# Refining a minibinder against a PAAR domain protein

The target is a PAAR domain-containing protein from Oxalobacteraceae, possibly one domain of a longer chain. Its binding site is made of loops, which offer backbone groups for hydrogen bonding alongside small nonpolar patches.

Target sequence: MKHQGRGVIRLGDKTDHGGTVSSASSSTTVMGVTAALAGDMTVCPKCKGSFPIQADGAGARHQGQPYAYDGDKTACGAKLITSL

Starting 93-residue minibinder: SISPKAKRLITKFIKKLKSGKLEGKTDIDDIEALLAEEIKAMSASDVKQAQKIVDDMADNPEKFGLSGKNLQNQIDKTNKLLIILDARLMRLA

Modelled complex:
């Protein structure tokens, strides 16, 4: 499994561009914070815009949509950083 | 051969799914609480073995006796268990 040992991404998690996960469309909470899926948005101050999460789909899915994990990329090339 | 502790976790999870004890549980923390003893008993190696089986269960639920009108909900909860095991593995690493 390609995602073993990687934590899920949640609303408010950071990117390596100094960005922040701004939406989380799952119905799943992890320690009280909603987990984000592929297609959920980030705000990126470096690239000056909002950019969707691009999860590779190797891990768990919510109704067919992949959860985002630590190290997954956004459309602007930022890497997601889990707070878990 | 499969770890007895991994097998115990998965057996209890399947029992809870089939009995309806996980109906209305949308929070990963609720599912984790129901399986807390089994999760705590596993080493990192046990968790990795459990992850492989839970991943197979999410993709091939009929192989594990999951079927019927609640199948999608059971698949969703199986995927939530996979997330729990990922988080546990990170803490053990």
């Amino acid at each position: 499994m390609k995602h073993q040992g990687r934590g899920v991404i949640r609303l408010g998690d950071k990117t390596d561009h100094g960005g922040t996960v701004s939406s989380a469309s799952s119905s799943t909470t992890v320690m009280g914070v909603t987990a984000a899926l592929a297609g959920d948005m980030t705000v990126c101050p470096k690239c000056k815009g909002s950019f969707p999460i691009q999860a590779d789909g190797a891990g768990a899915r919510h109704q067919g949509q992949p959860y985002a994990y630590d190290g997954d990329k956004t459309a602007c090339g930022a890497k997601l950083i889990t707070s878990l | 051969s499969i770890s007895p502790k991994a097998k115990r976790l998965i057996t209890k999870f399947i029992k809870k799914l089939k009995s309806g004890k996980l109906e209305g549980k949308t929070d990963i923390d609720d599912i984790e609480a129901l399986l807390a003893e089994e999760i705590k008993a596993m080493s990192a190696s046990d968790v990795k073995q459990a992850q492989k089986i839970v991943d197979d269960m999410a993709d091939n639920p009929e192989k594990f006796g999951l079927s019927g009108k609640n199948l999608q909900n059971q698949i969703d909860k199986t995927n939530k268990l996979l997330i729990i095991l990922d988080a546990r593995l990170m803490r053990l690493a």

All structures and effects on binding described here are computed predictions, and none was measured in a laboratory.

In the starting model, the binder's helix 4 lies across target H3, G5, V8, A60 and Y67. Helix 3 meets the target's N-terminus, and the entrance to helix 2 sits against target T28 and T29. Mutations are always in the binder, and each variant is built from, and compared with, the best design so far.

## The entrance to helix 2 and the face of helix 4

D27->E + R91->M comes out about level with the start in the prediction. In the loop before helix 2, glutamate keeps the aspartate's hydrogen bond to target T29 but no longer rests against that residue. On helix 4, the arginine's faint contact with target M31 disappears, and methionine finds no lasting partner. Neither mutation is kept.

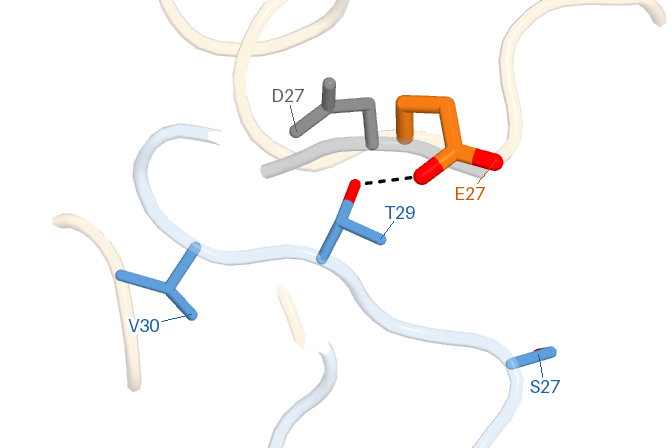
D27->E beside target S27, T29 and V30, with the old side chain in gray, the new one in orange and target residues in blue. Dashes in these pictures mark polar contacts in a single prediction; the discussion ignores those that don't recur across predictions.

I28->V is superior by the score and becomes the best design so far. This helix 2 residue keeps its backbone hydrogen bond with target T29, while its packing moves from target T28 to V30. Its neighbours also engage: binder T26 pairs backbones with target T29, binder D27 bonds to the backbone of target G32, and binder D29 leans on target M31. A side chain shorter by one carbon probably lets the whole segment settle closer.

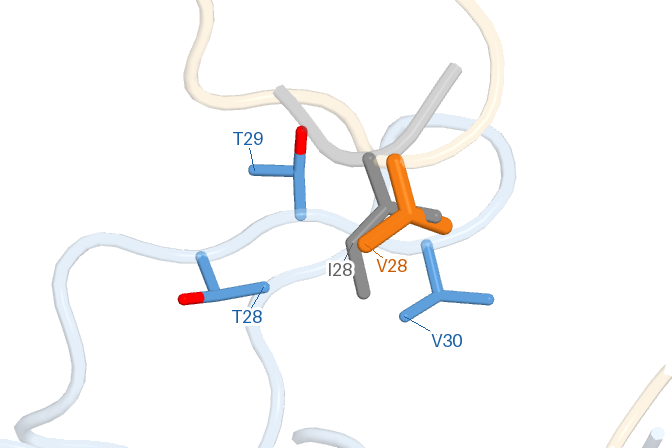
I28->V with target T28, T29 and V30.

With M90->Q, the design comes out behind in the prediction. Near the end of helix 4, methionine lies over target G5, R6 and G7. Glutamine still covers the first two and hydrogen-bonds to the backbone of the third, but the new bonds from binder T26 and D27 are lost. The amide's hydrogen bond may not repay the cost of taking a polar group out of water.

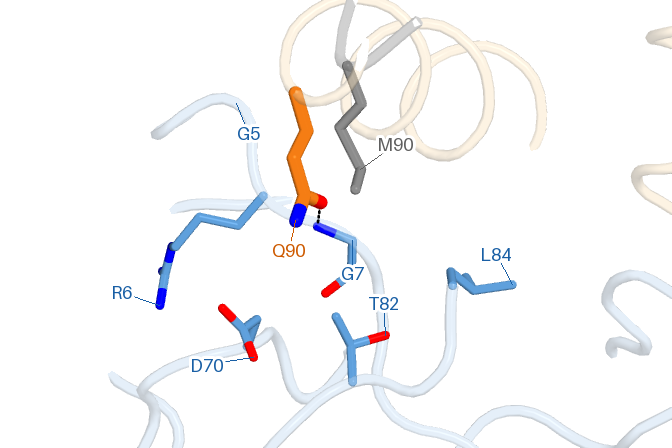
M90->Q among target G5, R6, G7 and L84.

D27->E, now alone and next to valine, is inferior by the score. Aspartate hydrogen-bonds to target T29 and the backbone of target G32, whereas glutamate only rests on T29. Binder T26 loses its backbone pairing too. The extra length may matter more here than in the starting design, which has neither the G32 bond nor that pairing to lose.

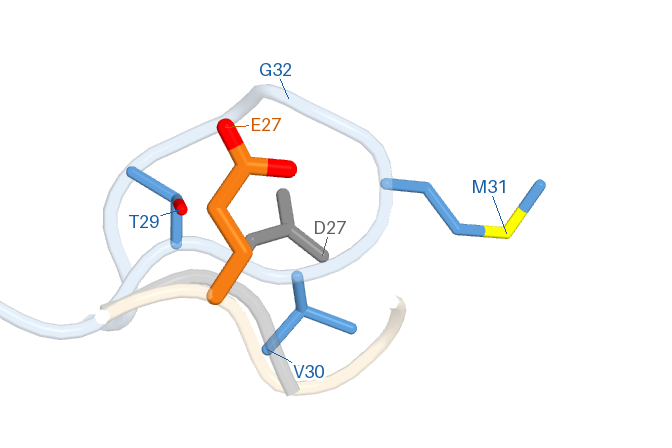
D27->E beside target T29, V30, M31 and G32.

The variant D27->H + I83->M comes out far behind in the prediction. It replaces both the loop's hydrogen-bonding aspartate and a helix 4 isoleucine seated against target V8, A60 and Y67. The binder cannot be placed reliably, so there are no new contacts to interpret, and the blame cannot be divided.

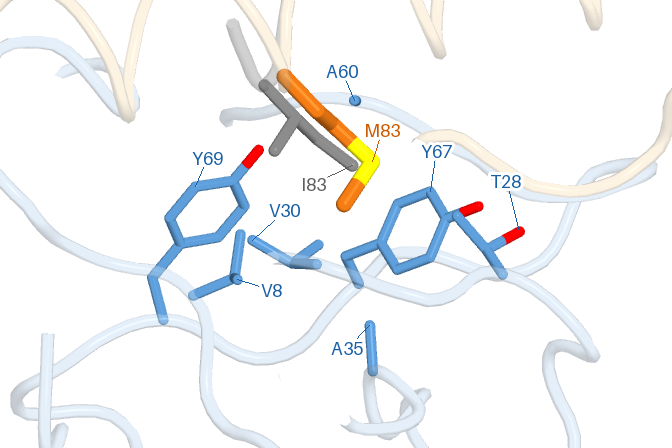
I83->M with nearby target residues including V8, A60, Y67 and Y69.

K80->L + I83->L, both on helix 4, is about even by the score and is not kept. L80 stays against target T28 without the lysine's hydrogen bond. L83 retains target A60 and Y67 and trades target V8 for Y69. In this combination, both positions seem to tolerate a different shape while packing is maintained.

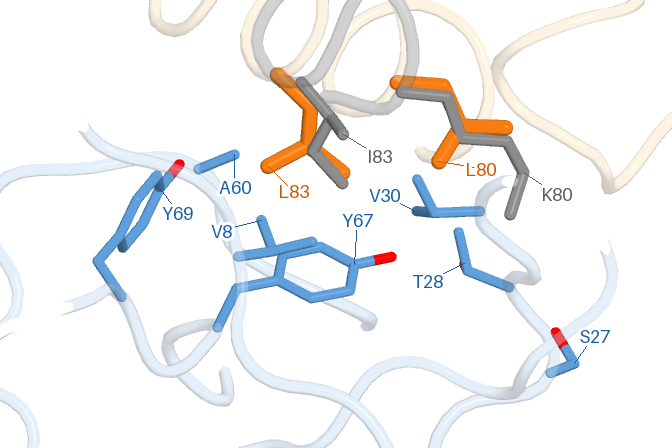
K80->L + I83->L facing target V8, T28, A60, Y67 and Y69.

## Along the target's N-terminal loop

Q51->L + A93->Q comes out far ahead in the prediction, and both mutations are carried forward. On helix 3, Q51 touches and hydrogen-bonds to target Q4, while leucine instead lies against target H3. Q93, at the binder's tip, only grazes target Q4 and G5, where alanine has no stable contact.

Nearby, binder D86 exchanges its hydrogen bond with target Y69 for bonds to the backbone of target G5 and R6, and binder M90 reaches target L84. Leucine against the histidine ring may help seat this loop, although neither mutation is tested alone.

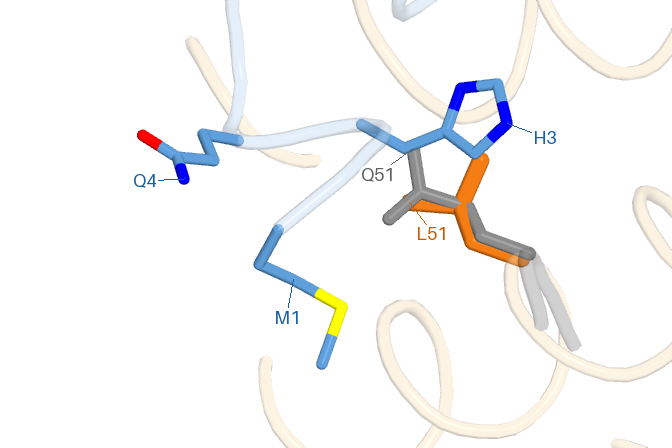
Q51->L next to target M1, H3 and Q4.

By the score, D86->S + M90->Y is far inferior. Serine bonds to the backbone of target H3 and R6 but lacks the aspartate's charge and its packing against target H3 and G5. Tyrosine keeps target G5 and L84, gives up target G7 and adds target R6 and T82. Binder D27 and K80 also lose hydrogen bonds. Covering more surface does not ensure a better fit, though either mutation could be responsible.

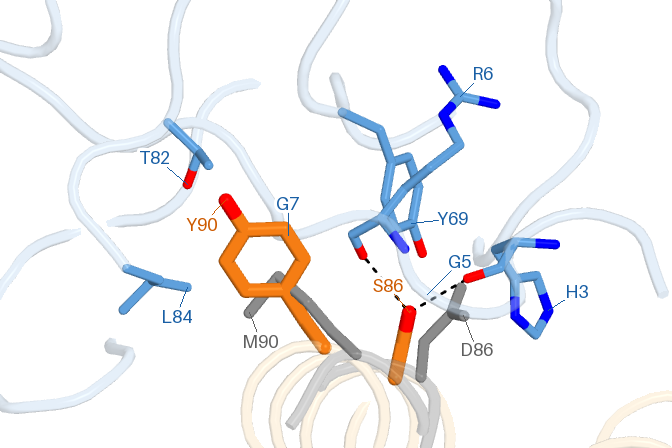
D86->S + M90->Y with target H3, G5, R6, T82 and L84.

D86->I puts the design far behind in the prediction, and no dependable bound arrangement emerges. A carboxylate can accept hydrogen bonds from successive backbone NH groups, as D86 appears to do at target G5 and R6. Isoleucine cannot, and would probably leave those groups covered but without partners.

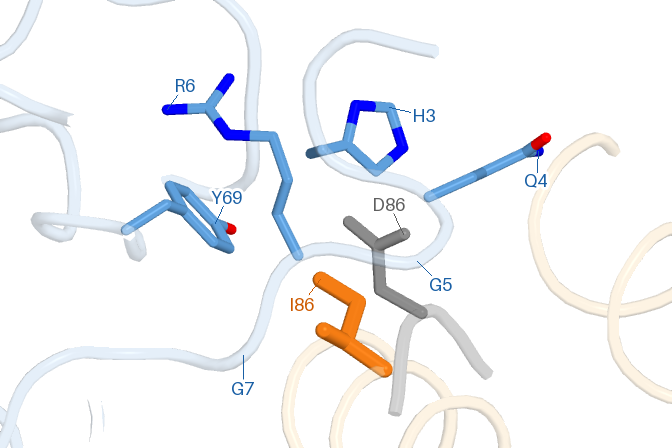
D86->I beside target H3 through G7 and Y69.

The pair I83->L + M90->S is far inferior by the score. L83 keeps target Y67 and swaps target V8 for A60. Serine hardly reaches target G5, vacating the methionine's place against target G7 and L84, and binder D86 loses its bonds to the target backbone. Since L83 is tolerated in an earlier combination, the small serine is the likelier cause, but it is not isolated here.

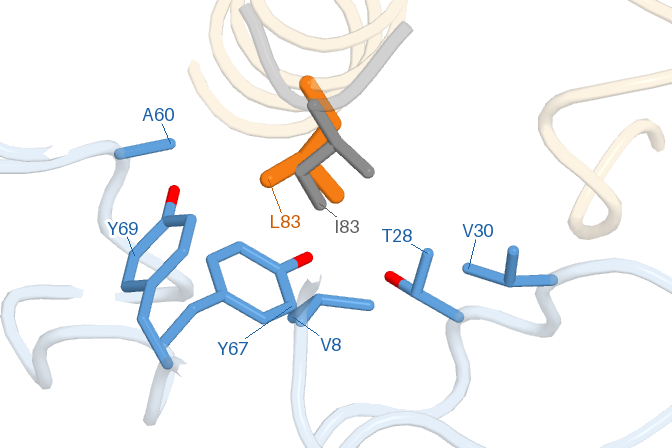
I83->L among target V8, A60, Y67 and Y69.

M90->N comes out behind in the prediction. Asparagine keeps contact with target G5 but not with target G7 or L84. Together with the glutamine result, this suggests that the position needs both reach and nonpolar character.

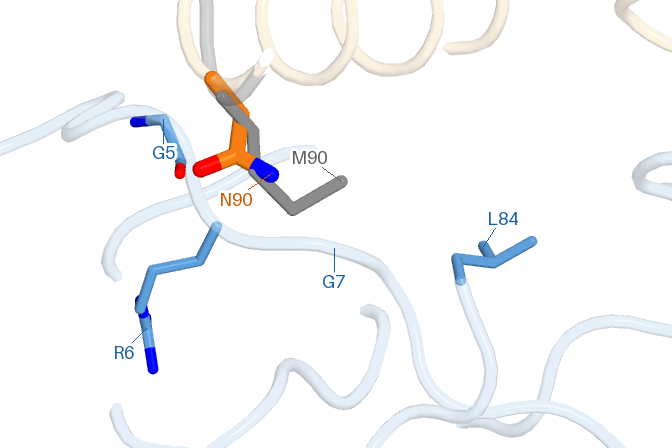
M90->N with target G5, R6, G7 and L84.

## The target's T29 loop and its neighbours across the site

D27->L + D76->Q proves far inferior by the score. Leucine loses the aspartate's hold on target T29 and G32. On helix 4, Q76 lies against target H62, whereas D76 only brushes target Q63. The binder shifts and forms other hydrogen bonds, including one from its E32 to the backbone of target M31. These apparently fail to compensate for lost contacts, such as binder V28 against target V30.

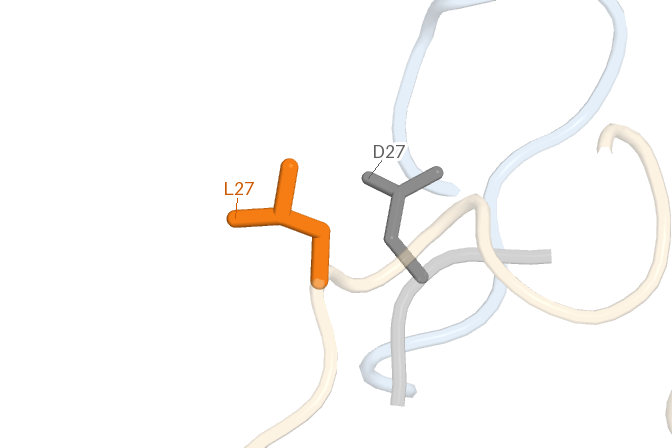
D27->L, with the old binder laid onto the new pose and no target residue near enough to be drawn.

In the prediction, D27->Y + D86->Q comes out behind. Tyrosine makes no lasting contact, and glutamine leaves the backbone of target G5 and R6 for target Y69. The binder again moves, breaking the backbone pairing of its T26 and V28 with target T29. The contacts do not explain why replacing both aspartates costs less here than D86->I alone.

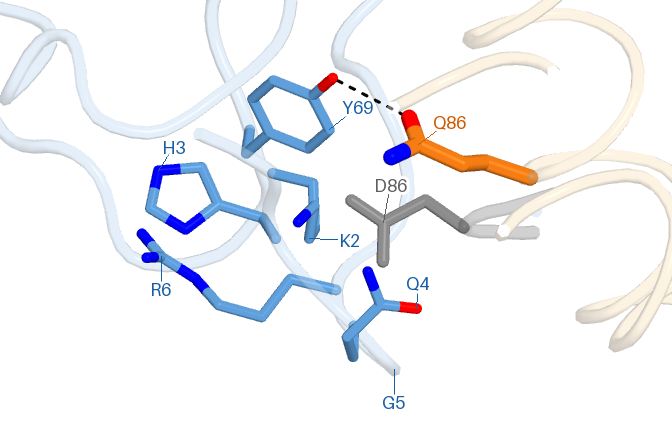
D86->Q near target K2 through R6 and Y69.

V28->I + D86->N comes out far behind in the prediction. The restored isoleucine touches target T28 and V30 but loses the backbone bond to target T29, and binder T26 and D27 lose bonds as well. Asparagine still hydrogen-bonds to the backbone of target G5 and R6 and adds that of H3. Crowding at position 28, loss of charge at position 86, or both could account for the drop.

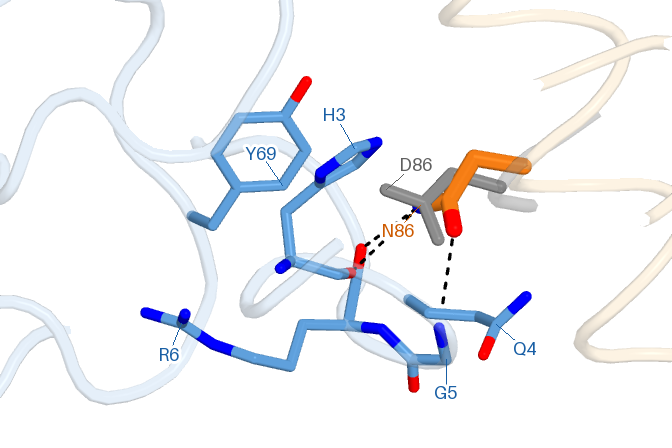
D86->N with target H3, Q4, G5, R6 and Y69.

On its own, D27->L is far inferior by the score. Leucine keeps none of the aspartate's contacts with target T29 and G32, the binder shifts, and its T26 and V28 no longer pair with the target backbone. This mutation is therefore enough for a large predicted loss without D76->Q. The short, polar aspartate probably holds its segment in register.

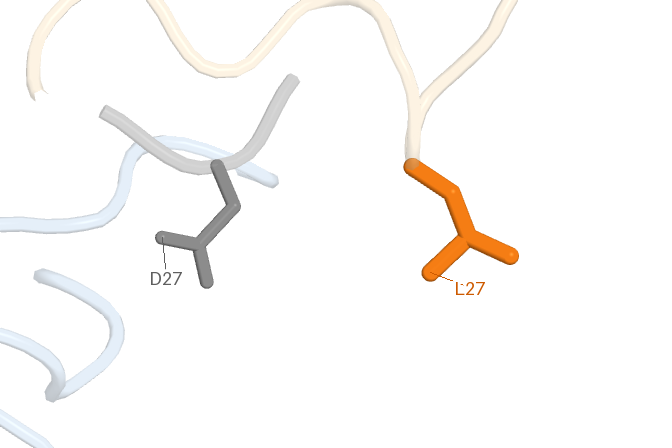
D27->L, shown by overlaying the old binder on the new pose, with no target residue within drawing range.

K80->M + A87->T comes out ahead in the prediction and becomes the best design so far. Methionine stays against target T28 and gives up the lysine's hydrogen bond. Further along helix 4, threonine lightly touches target L84, where alanine has no regular partner, and binder M90 slips off target G7. Removing a partly buried charge or filling a small gap might help, but the contacts offer no clear explanation and neither mutation can take sole credit.

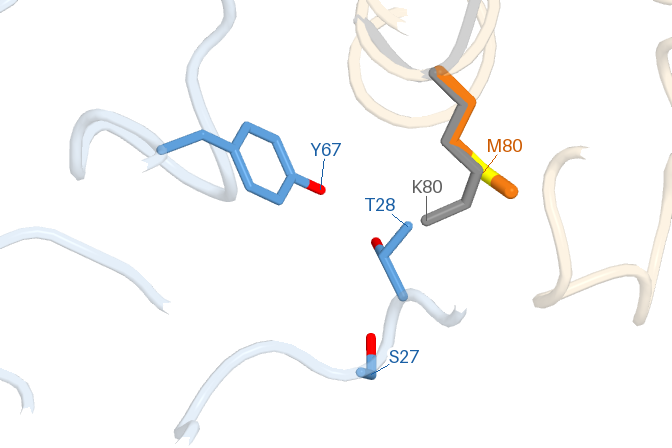
K80->M beside target S27, T28 and Y67.

V28->E + L89->G is far inferior by the score. Glutamate only skims target T28 through M31, losing the valine's backbone bond to target T29 and its fit against target V30. Glycine removes the leucine's contact with target G5. A charge beside a nonpolar patch and a helix loosened by glycine are both plausible causes.

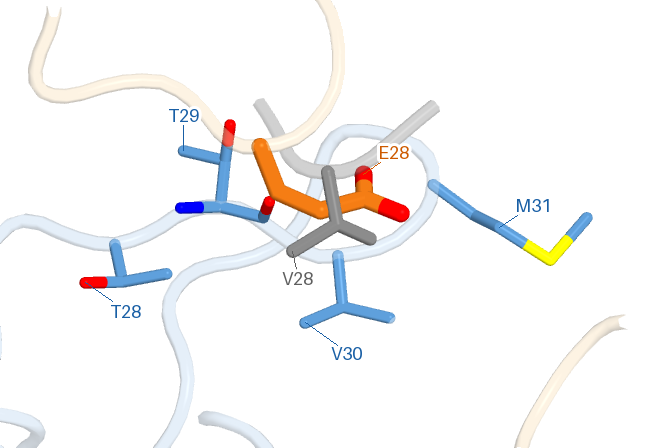
V28->E with target T28, T29, V30 and M31.

## The whole interface

The best design overall carries I28->V + Q51->L + K80->M + A87->T + A93->Q, and it comes out far ahead of the start, with a confidently predicted interface.

Final sequence: SISPKAKRLITKFIKKLKSGKLEGKTDVDDIEALLAEEIKAMSASDVKQALKIVDDMADNPEKFGLSGKNLQNQIDKTNMLLIILDTRLMRLQ

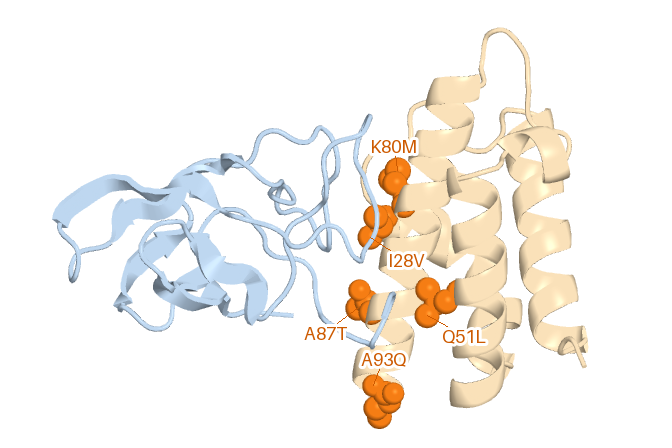
The final complex, with the target in pale blue, the binder in pale orange and side chains that differ from the start as orange spheres.

The predictions favor a binder that hydrogen-bonds to the backbone of two target loops and surrounds those bonds with well-fitted nonpolar groups. At one loop, binder T26 through D29 follow target T29 through G32. Position 27 does best with aspartate and position 28 with compact valine.

At the N-terminal loop, binder D86 bonds to the backbone of target Q4, G5 and R6. Around it, the favored design places L51 on target H3, L89 on target G5, and flexible, nonpolar M90 across target G5 and L84. Binder D55 and D59 add salt bridges to target K2, though neither is varied.

Between the loops, helix 4 supplies N79 and L82 against target A60, and an aliphatic side chain at position 83 against target Y67. Position 80 can be nonpolar against target T28. The support for M80 comes only together with T87, as that for L51 comes only with Q93.

The predictions argue against longer or bulkier residues at binder position 27, extra bulk or charge at 28, and polar replacements at 90. Every variant that gives up D86 also falls behind, although most carry a second mutation. Above all, they favor keeping the backbone hydrogen bonds at both loops over trading them for new contacts elsewhere.